# Mutating a minibinder against an outer membrane beta-barrel

The target was an outer membrane protein beta-barrel domain-containing protein from Gemmatimonadota: MNGRRLRPGLVVALIASAGMPIAGRSAAQTSVEARSGLAVGNHTSTAAGLEWVPAFSYEVRIARRLHPHVTVSAGYVRTAFGCREGFCRGREPTVTGRHAAIGAELSGGWLWGRVGVLYGTTRVGTEGEAPRAGPGLEAGAGLRLRLGRARIGPGLSWRRMSADTPSSSDHAVALGFDLGVILEFD

The starting design was a 64-residue minibinder: DLKDEKSEEEVLKEDEKMKKIFLKFLDELAKNSKNPEAAEIIIEFFKKKFKLVKEIIKKIYKEQ

Predicted starting complex, target first:
């Protein structure tokens, strides 16, 4: 019974974000961001000794500018890492997280930084392990250039994702490296 | 419009500076990494993606 894969957090977050009213007639009030890249990490409580082969990670967010340098966003993030022995032998990365994300970003020039909270599921462990619902935190930073209504550039992120069980506390920490594109709308 | 404010040469120069800064940062992270294979994979990923970004910039300016 694998049919209850954990997509609902993504759908709910995107629907809720898309329902926010558009304020004013200022240019670039609403935008969409997509990022894709690779993450590494550890699931034993520390980021020290990033030991796993990177796996594919991505995110999609809808954002609204509240101030020239301040943007808030909501979206979906998928974080994955930990392919044993240098590749994903078998089937799945050791860690897979699927979270709704809400965050705030400060930006200026080429530079941007953000912090946010996550909620969703994290699967940690061997094949067949059930995903664990829980919260998370993220921080990210990077660079980007503006090309008209688009912005593009590299970044990195840090995420701590709860994977608690009824009998123990556990979590995963990921360091992600990605390239992002933002499209702004009037 | 960014196209109207900056020439292709200016944008490509900014792109090169941005890539240099980020790749230098990645190189420093890799020196402190206990997993050089992972660091190499990540660095090569960005080298390929930055080449794609440069091509996209050139294509945008060519179609004007």
């Amino acid at each position: 019974m694998n049919g209850r894969r954990l997509r609902p957090g993504l759908v709910v977050a995107l629907i809720a974000s898309a329902g926010m009213p558009i304020a004013g007639r200022s240019a670039a009030q609403t935008s969409v961001e997509a990022r894709s890249g690779l993450a590494v990490g550890n699931h034993t409580s520390t980021a020290a000794g990033l030991e796993w082969v990177p796996a594919f990670s991505y995110e999609v967010r809808i954002a609204r500018r509240l101030h020239p340098h301040v943007t808030v966003s909501a979206g979906y993030v998928r974080t994955a890492f930990g392919c044993r022995e240098g590749f994903c032998r078998g089937r799945e990365p050791t860690v897979t997280g699927r979270h709704a994300a809400i965050g705030a970003e400060l930006s200026g020039g080429w530079l941007w930084g953000r912090v946010g909270v996550l909620y969703g599921t994290t699967r940690v462990g061997t094949e067949g392990e059930a995903p664990r619902a829980g919260p998370g935190l993220e921080a990210g930073a990077g660079l980007r250039l503006r090309l008209g209504r688009a912005r593009i550039g590299p970044g990195l992120s840090w995420r701590r994702m709860s994977a608690d069980t009824p009998s123990s506390s556990d979590h995963a920490v990921a360091l992600g490296f990605d390239l992002g594109v933002i499209l702004e709308f009037d | 419009d960014l196209k109207d404010e900056k020439s292709e040469e200016e944008v490509l120069k900014e792109d090169e500076k941005m890539k240099k800064i980020f790749l230098k940062f990645l190189d420093e992270l890799a020196k402190n990494s206990k997993n050089p294979e992972a660091a190499e994979i990540i660095i090569e990923f960005f080298k390929k993606k930055f080449k794609l970004v440069k091509e996209i910039i050139k294509k945008i300016y060519k179609e004007q």

The binder's two helices lay across a largely hydrophobic stretch of the target's strands, including L38, L143, L145, P154 and F177, flanked by target loop residues P54 and W110. All structures here were modeled, so take every effect on binding as a prediction, not a measurement.

## F to W at position 22

We begin in the first helix, where the binder's F22 rested on target P154 and G155. With tryptophan introduced, predicted affinity rose sharply. W22 kept both contacts and added target L143 and L156, so the larger ring probably covered more hydrophobic surface. This mutant became the working design.

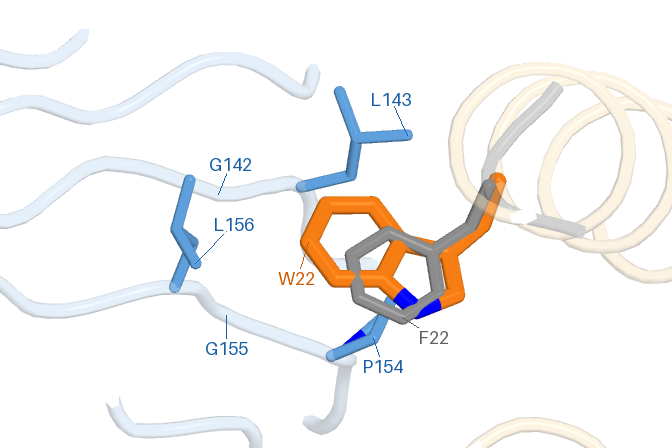
F to W at position 22, with the old side chain gray, the new one orange, and target residues, including L143, P154 and L156, blue. In every panel, a dashed line is a polar contact in that particular model; only those that persist from model to model count as bonds in the text.

## M to Y at position 18, V to Y at position 53

The binder's M18 nestled among target W110, L143, R144, L145, G153 and P154, while its V53 touched target I152 and L179. This pair was likely a major setback. Y53 added a hydrogen bond to the backbone of target G180, but Y18 lost target L143, G153 and P154. A rigid ring may have fitted poorly there, though neither mutation was tested alone.

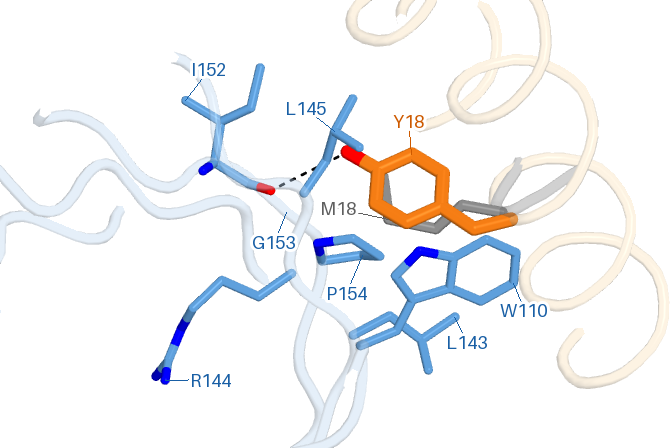
M to Y at position 18, among target W110, L143, L145 and P154.

## E to D at position 5

The binder's E5 sat in a loop, without a lasting target contact. Versus the working design, this mutant was predicted to bind about equally well. D5 found no partner either, so shortening the side chain apparently mattered little.

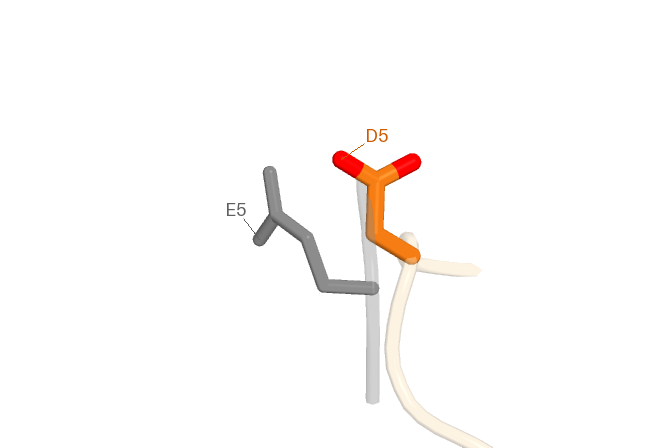
E to D at position 5, with no target residue near enough to draw.

## E to D at position 14, D to L at position 15, F to W at position 45

The binder's E14 touched target W110 and L145, its D15 grazed target L145, and its F45, in the second helix, lay on target G37 and L38. With these mutations, computed affinity rose. D14 kept the same partners, L15 settled against target L145, and W45 added target S36, D178 and L179. Replacing a charge beside leucine and widening an aromatic ring could both have helped, but the credit couldn't be divided. All three entered the working design.

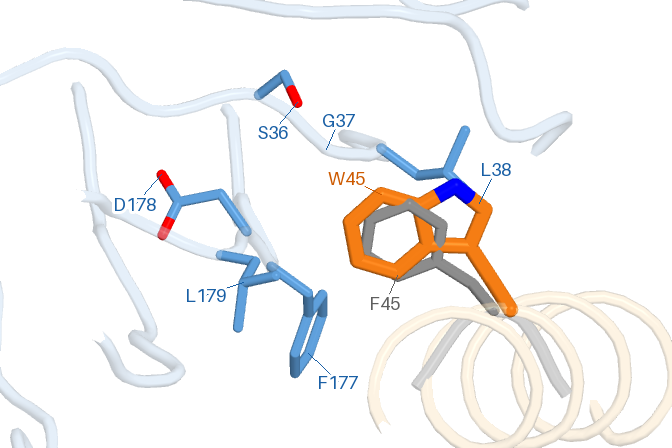
F to W at position 45, beside target S36, L38, D178 and L179.

## M to F at position 18

Here the binder's M18 contacted target W110, L143, R144, L145 and P154. Phenylalanine was likely a large step backward. F18 missed target P154, and the binder's D14 and K17 both lost target W110. Hydrophobicity alone seemed insufficient: methionine's flexible chain probably followed a contour that a flat ring could not.

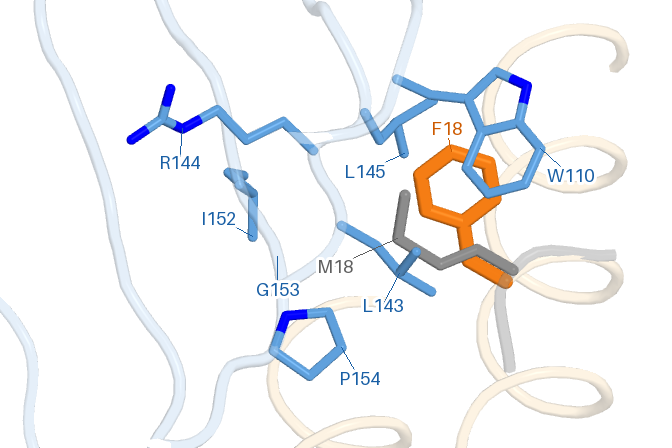
M to F at position 18, with target W110, L145 and P154.

## D to H at position 1, M to N at position 18

The binder's D1 only brushed target R149, whereas its M18 spanned the patch between target W110 and P154. Against the working design, the mutant was predicted to bind far worse. It could not be placed reliably, leaving no contacts to read. Short, polar asparagine plausibly suited that hydrophobic patch badly, though the two effects weren't separated.

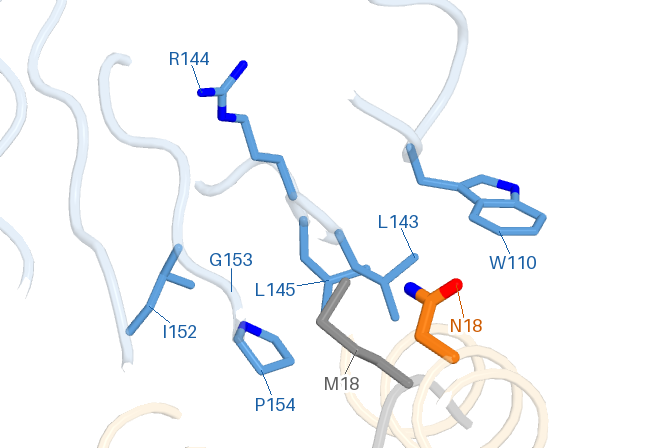
M to N at position 18, with target W110, L143 and P154.

## A to L at position 38, I to E at position 41, F to D at position 46

The binder's A38 and I41 leaned on target P54, and its F46 on target P154, F177 and D178. With all three replaced, modeled affinity fell steeply. The binder shifted, and although its new leucine reached target V40, its E41 had no stable partner and its D46 merely skimmed target F177. Putting carboxylates where hydrophobic side chains had packed was a plausible cause, since charges are costly to remove from water.

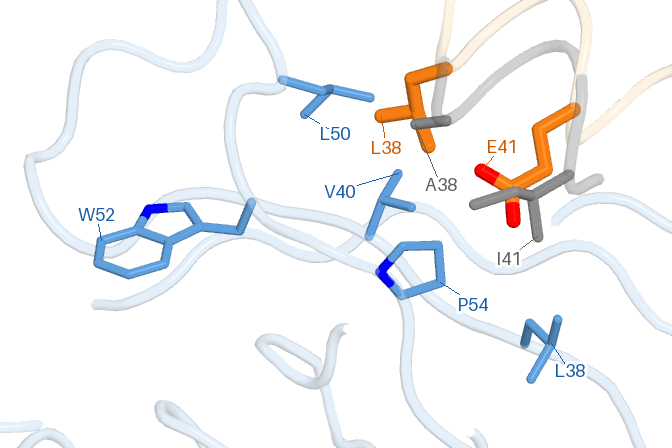
A to L at position 38 and I to E at position 41, near target V40 and P54.

## L to M at position 15, M to H at position 18, V to I at position 53

The binder's L15 touched target L145, its M18 the patch around target L143, and its V53 target I152. This combination was likely a severe setback. No trustworthy binding arrangement emerged. Histidine's polar ring was my main suspect, given the earlier mutants at position 18, but the other mutations may have contributed.

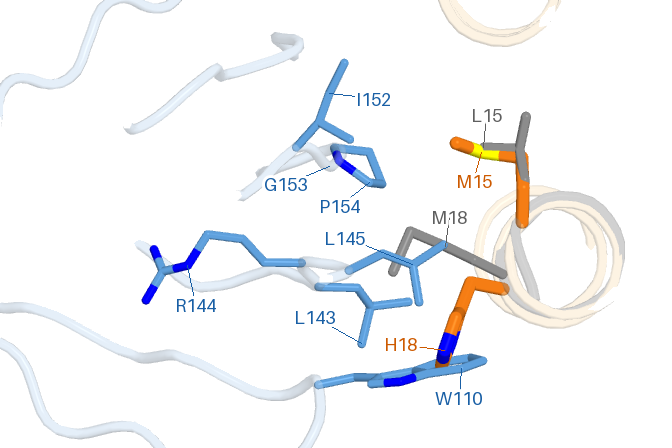
M to H at position 18 and L to M at position 15, overlaid on the earlier design's pose beside target W110, L145 and P154.

## K to P at position 34

The binder's K34 occupied the loop between the helices, with no regular target partner. Compared with the working design, the mutant was expected to bind about as well. P34 also stayed free, and the loop apparently tolerated its stiffness.

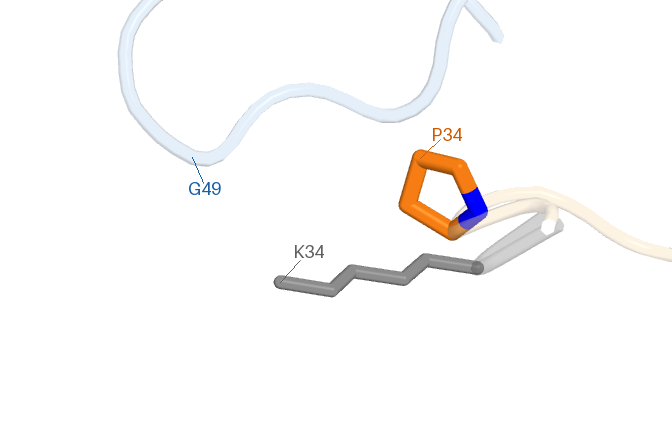
K to P at position 34, near target G49.

## L to E at position 2, I to S at position 41, V to F at position 53

The binder's L2, I41 and V53 met target G148, P54 and I152, respectively. With these mutations in place, predicted affinity fell. F53 added target L179, but E2 and S41 let go of the target. Those losses may have outweighed the gain, or the ring itself may have fitted poorly.

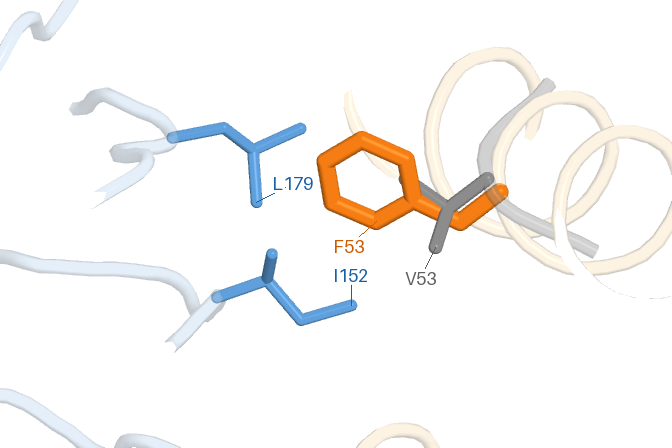
V to F at position 53, beside target I152 and L179.

## E to D at position 5, in a new background

By now, the working design's E5 formed a salt bridge with target R146. Shortening it was likely a wash. D5 lost the bridge, suggesting that this charge pair contributed little.

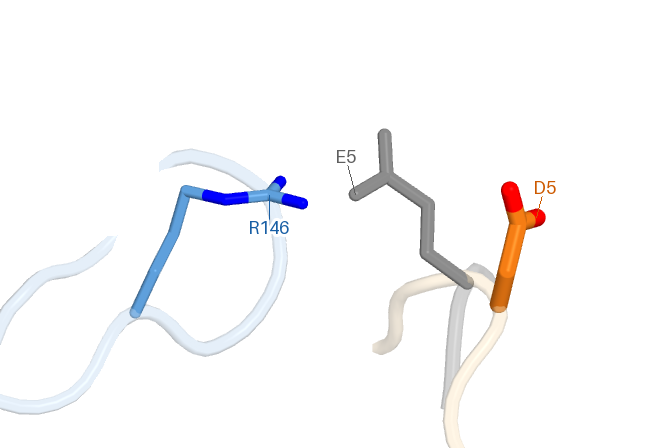
E to D at position 5, near target R146.

## K to E at position 59

The binder's K59, late in the second helix, made no consistent target contact. Set against the working design, the mutant bound similarly in the predictions. E59 made none either, which probably explained why reversing the charge was tolerated.

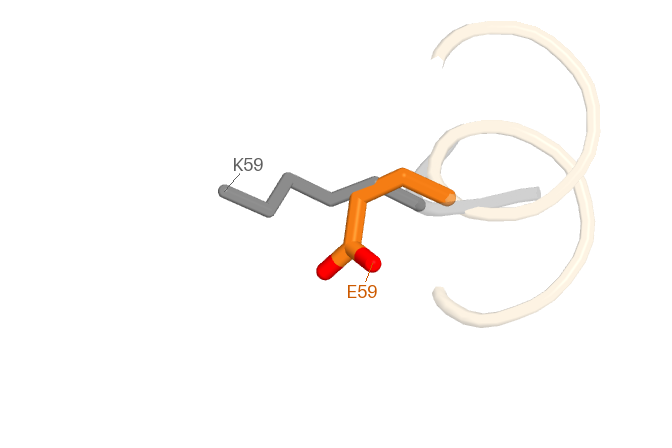
K to E at position 59, with no target residue close enough to show.

## D to S at position 1, K to E at position 48

The binder's D1 lightly touched target R149, and its K48 had no settled partner. With both replaced, computed affinity held steady. Neither new residue engaged the target, so both positions seemed peripheral.

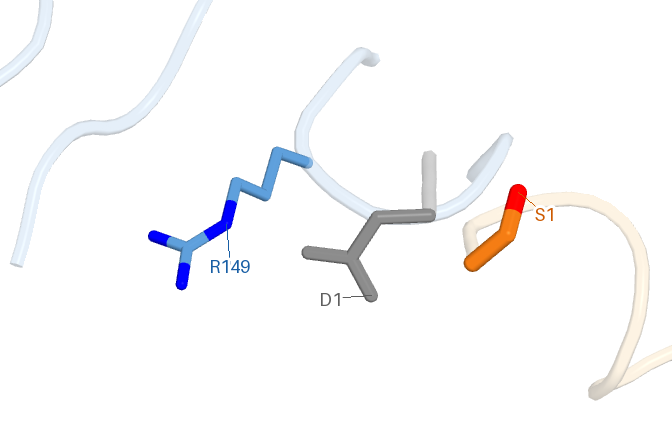
D to S at position 1, near target R149.

## K to Y at position 17, N to Y at position 35

The binder's K17 lay against target W110, and its N35 hydrogen-bonded to the backbone of target W52. The two tyrosines likely made little difference to binding. Y17 still touched target W110, while Y35 traded the hydrogen bond for packing against target W52, perhaps an even exchange.

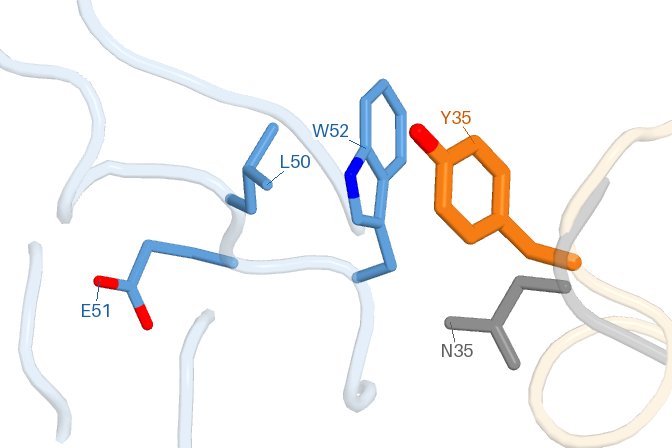
N to Y at position 35, beside target L50, E51 and W52.

## W to Y at position 45, I to L at position 56

The binder's W45 covered target S36, G37, L38, D178 and L179, while its I56 had no persistent contact. Versus the working design, predicted binding was about equal. L56 stayed unengaged. Y45 gave up target D178 and L179 but hydrogen-bonded to the backbone of target S36, which may have compensated. The working design kept tryptophan.

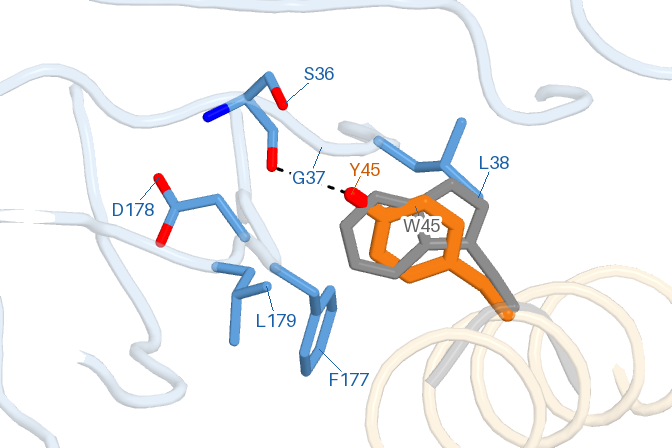
W to Y at position 45, with target S36, L38 and L179.

## D to L at position 4, E to D at position 5

The binder's D4 lacked a stable partner, and its E5 paired with target R146. With both mutations introduced, predicted affinity rose. L4 packed against target L147, D5 held the salt bridge, and the binder's L2 gained a backbone-to-backbone hydrogen bond with target R149. Because the position 5 mutation alone had been neutral, leucine probably drove the gain, perhaps by anchoring the loop. Both were kept.

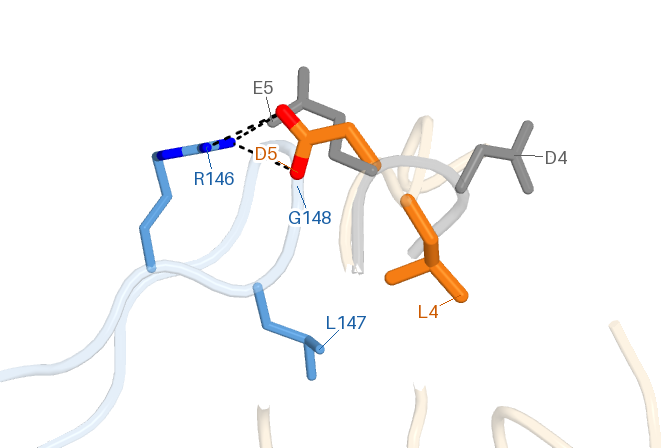
D to L at position 4 and E to D at position 5, beside target R146, L147 and G148.

## What this target wanted

That last mutant was the best overall, predicted to bind far better than the start. It carried L4, D5, D14, L15, W22 and W45: DLKLDKSEEEVLKDLEKMKKIWLKFLDELAKNSKNPEAAEIIIEWFKKKFKLVKEIIKKIYKEQ

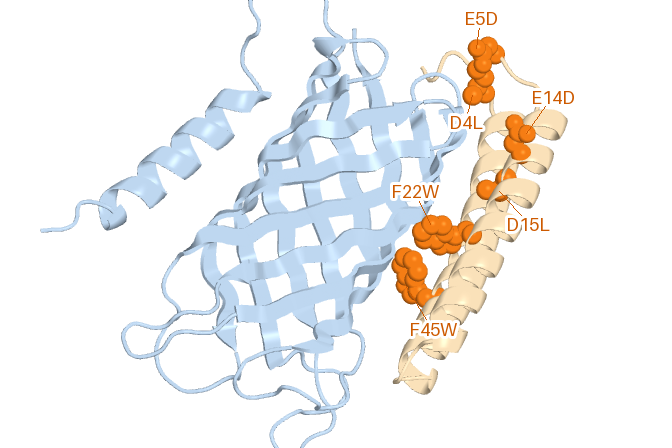
The final complex, with the target pale blue, the binder pale orange, and side chains that differ from the start as orange spheres.

The predictions favored broad hydrophobic coverage of the strands, with shape mattering as well as size. The clearest lessons were tryptophan at binder position 22, reaching target L143 and L156, and flexible methionine at position 18, between target W110 and P154. With less certainty, they favored leucines at binder positions 4 and 15, against target L147 and L145, and tryptophan or tyrosine at position 45.

They disfavored every mutant that replaced the binder's M18, whether with a ring or a polar side chain. Mutants that gave up hydrophobic residues at binder positions 41 and 46 also fared worse, though always alongside other mutations. Charge changes at binder positions 1, 48 and 59 left predicted binding essentially unchanged.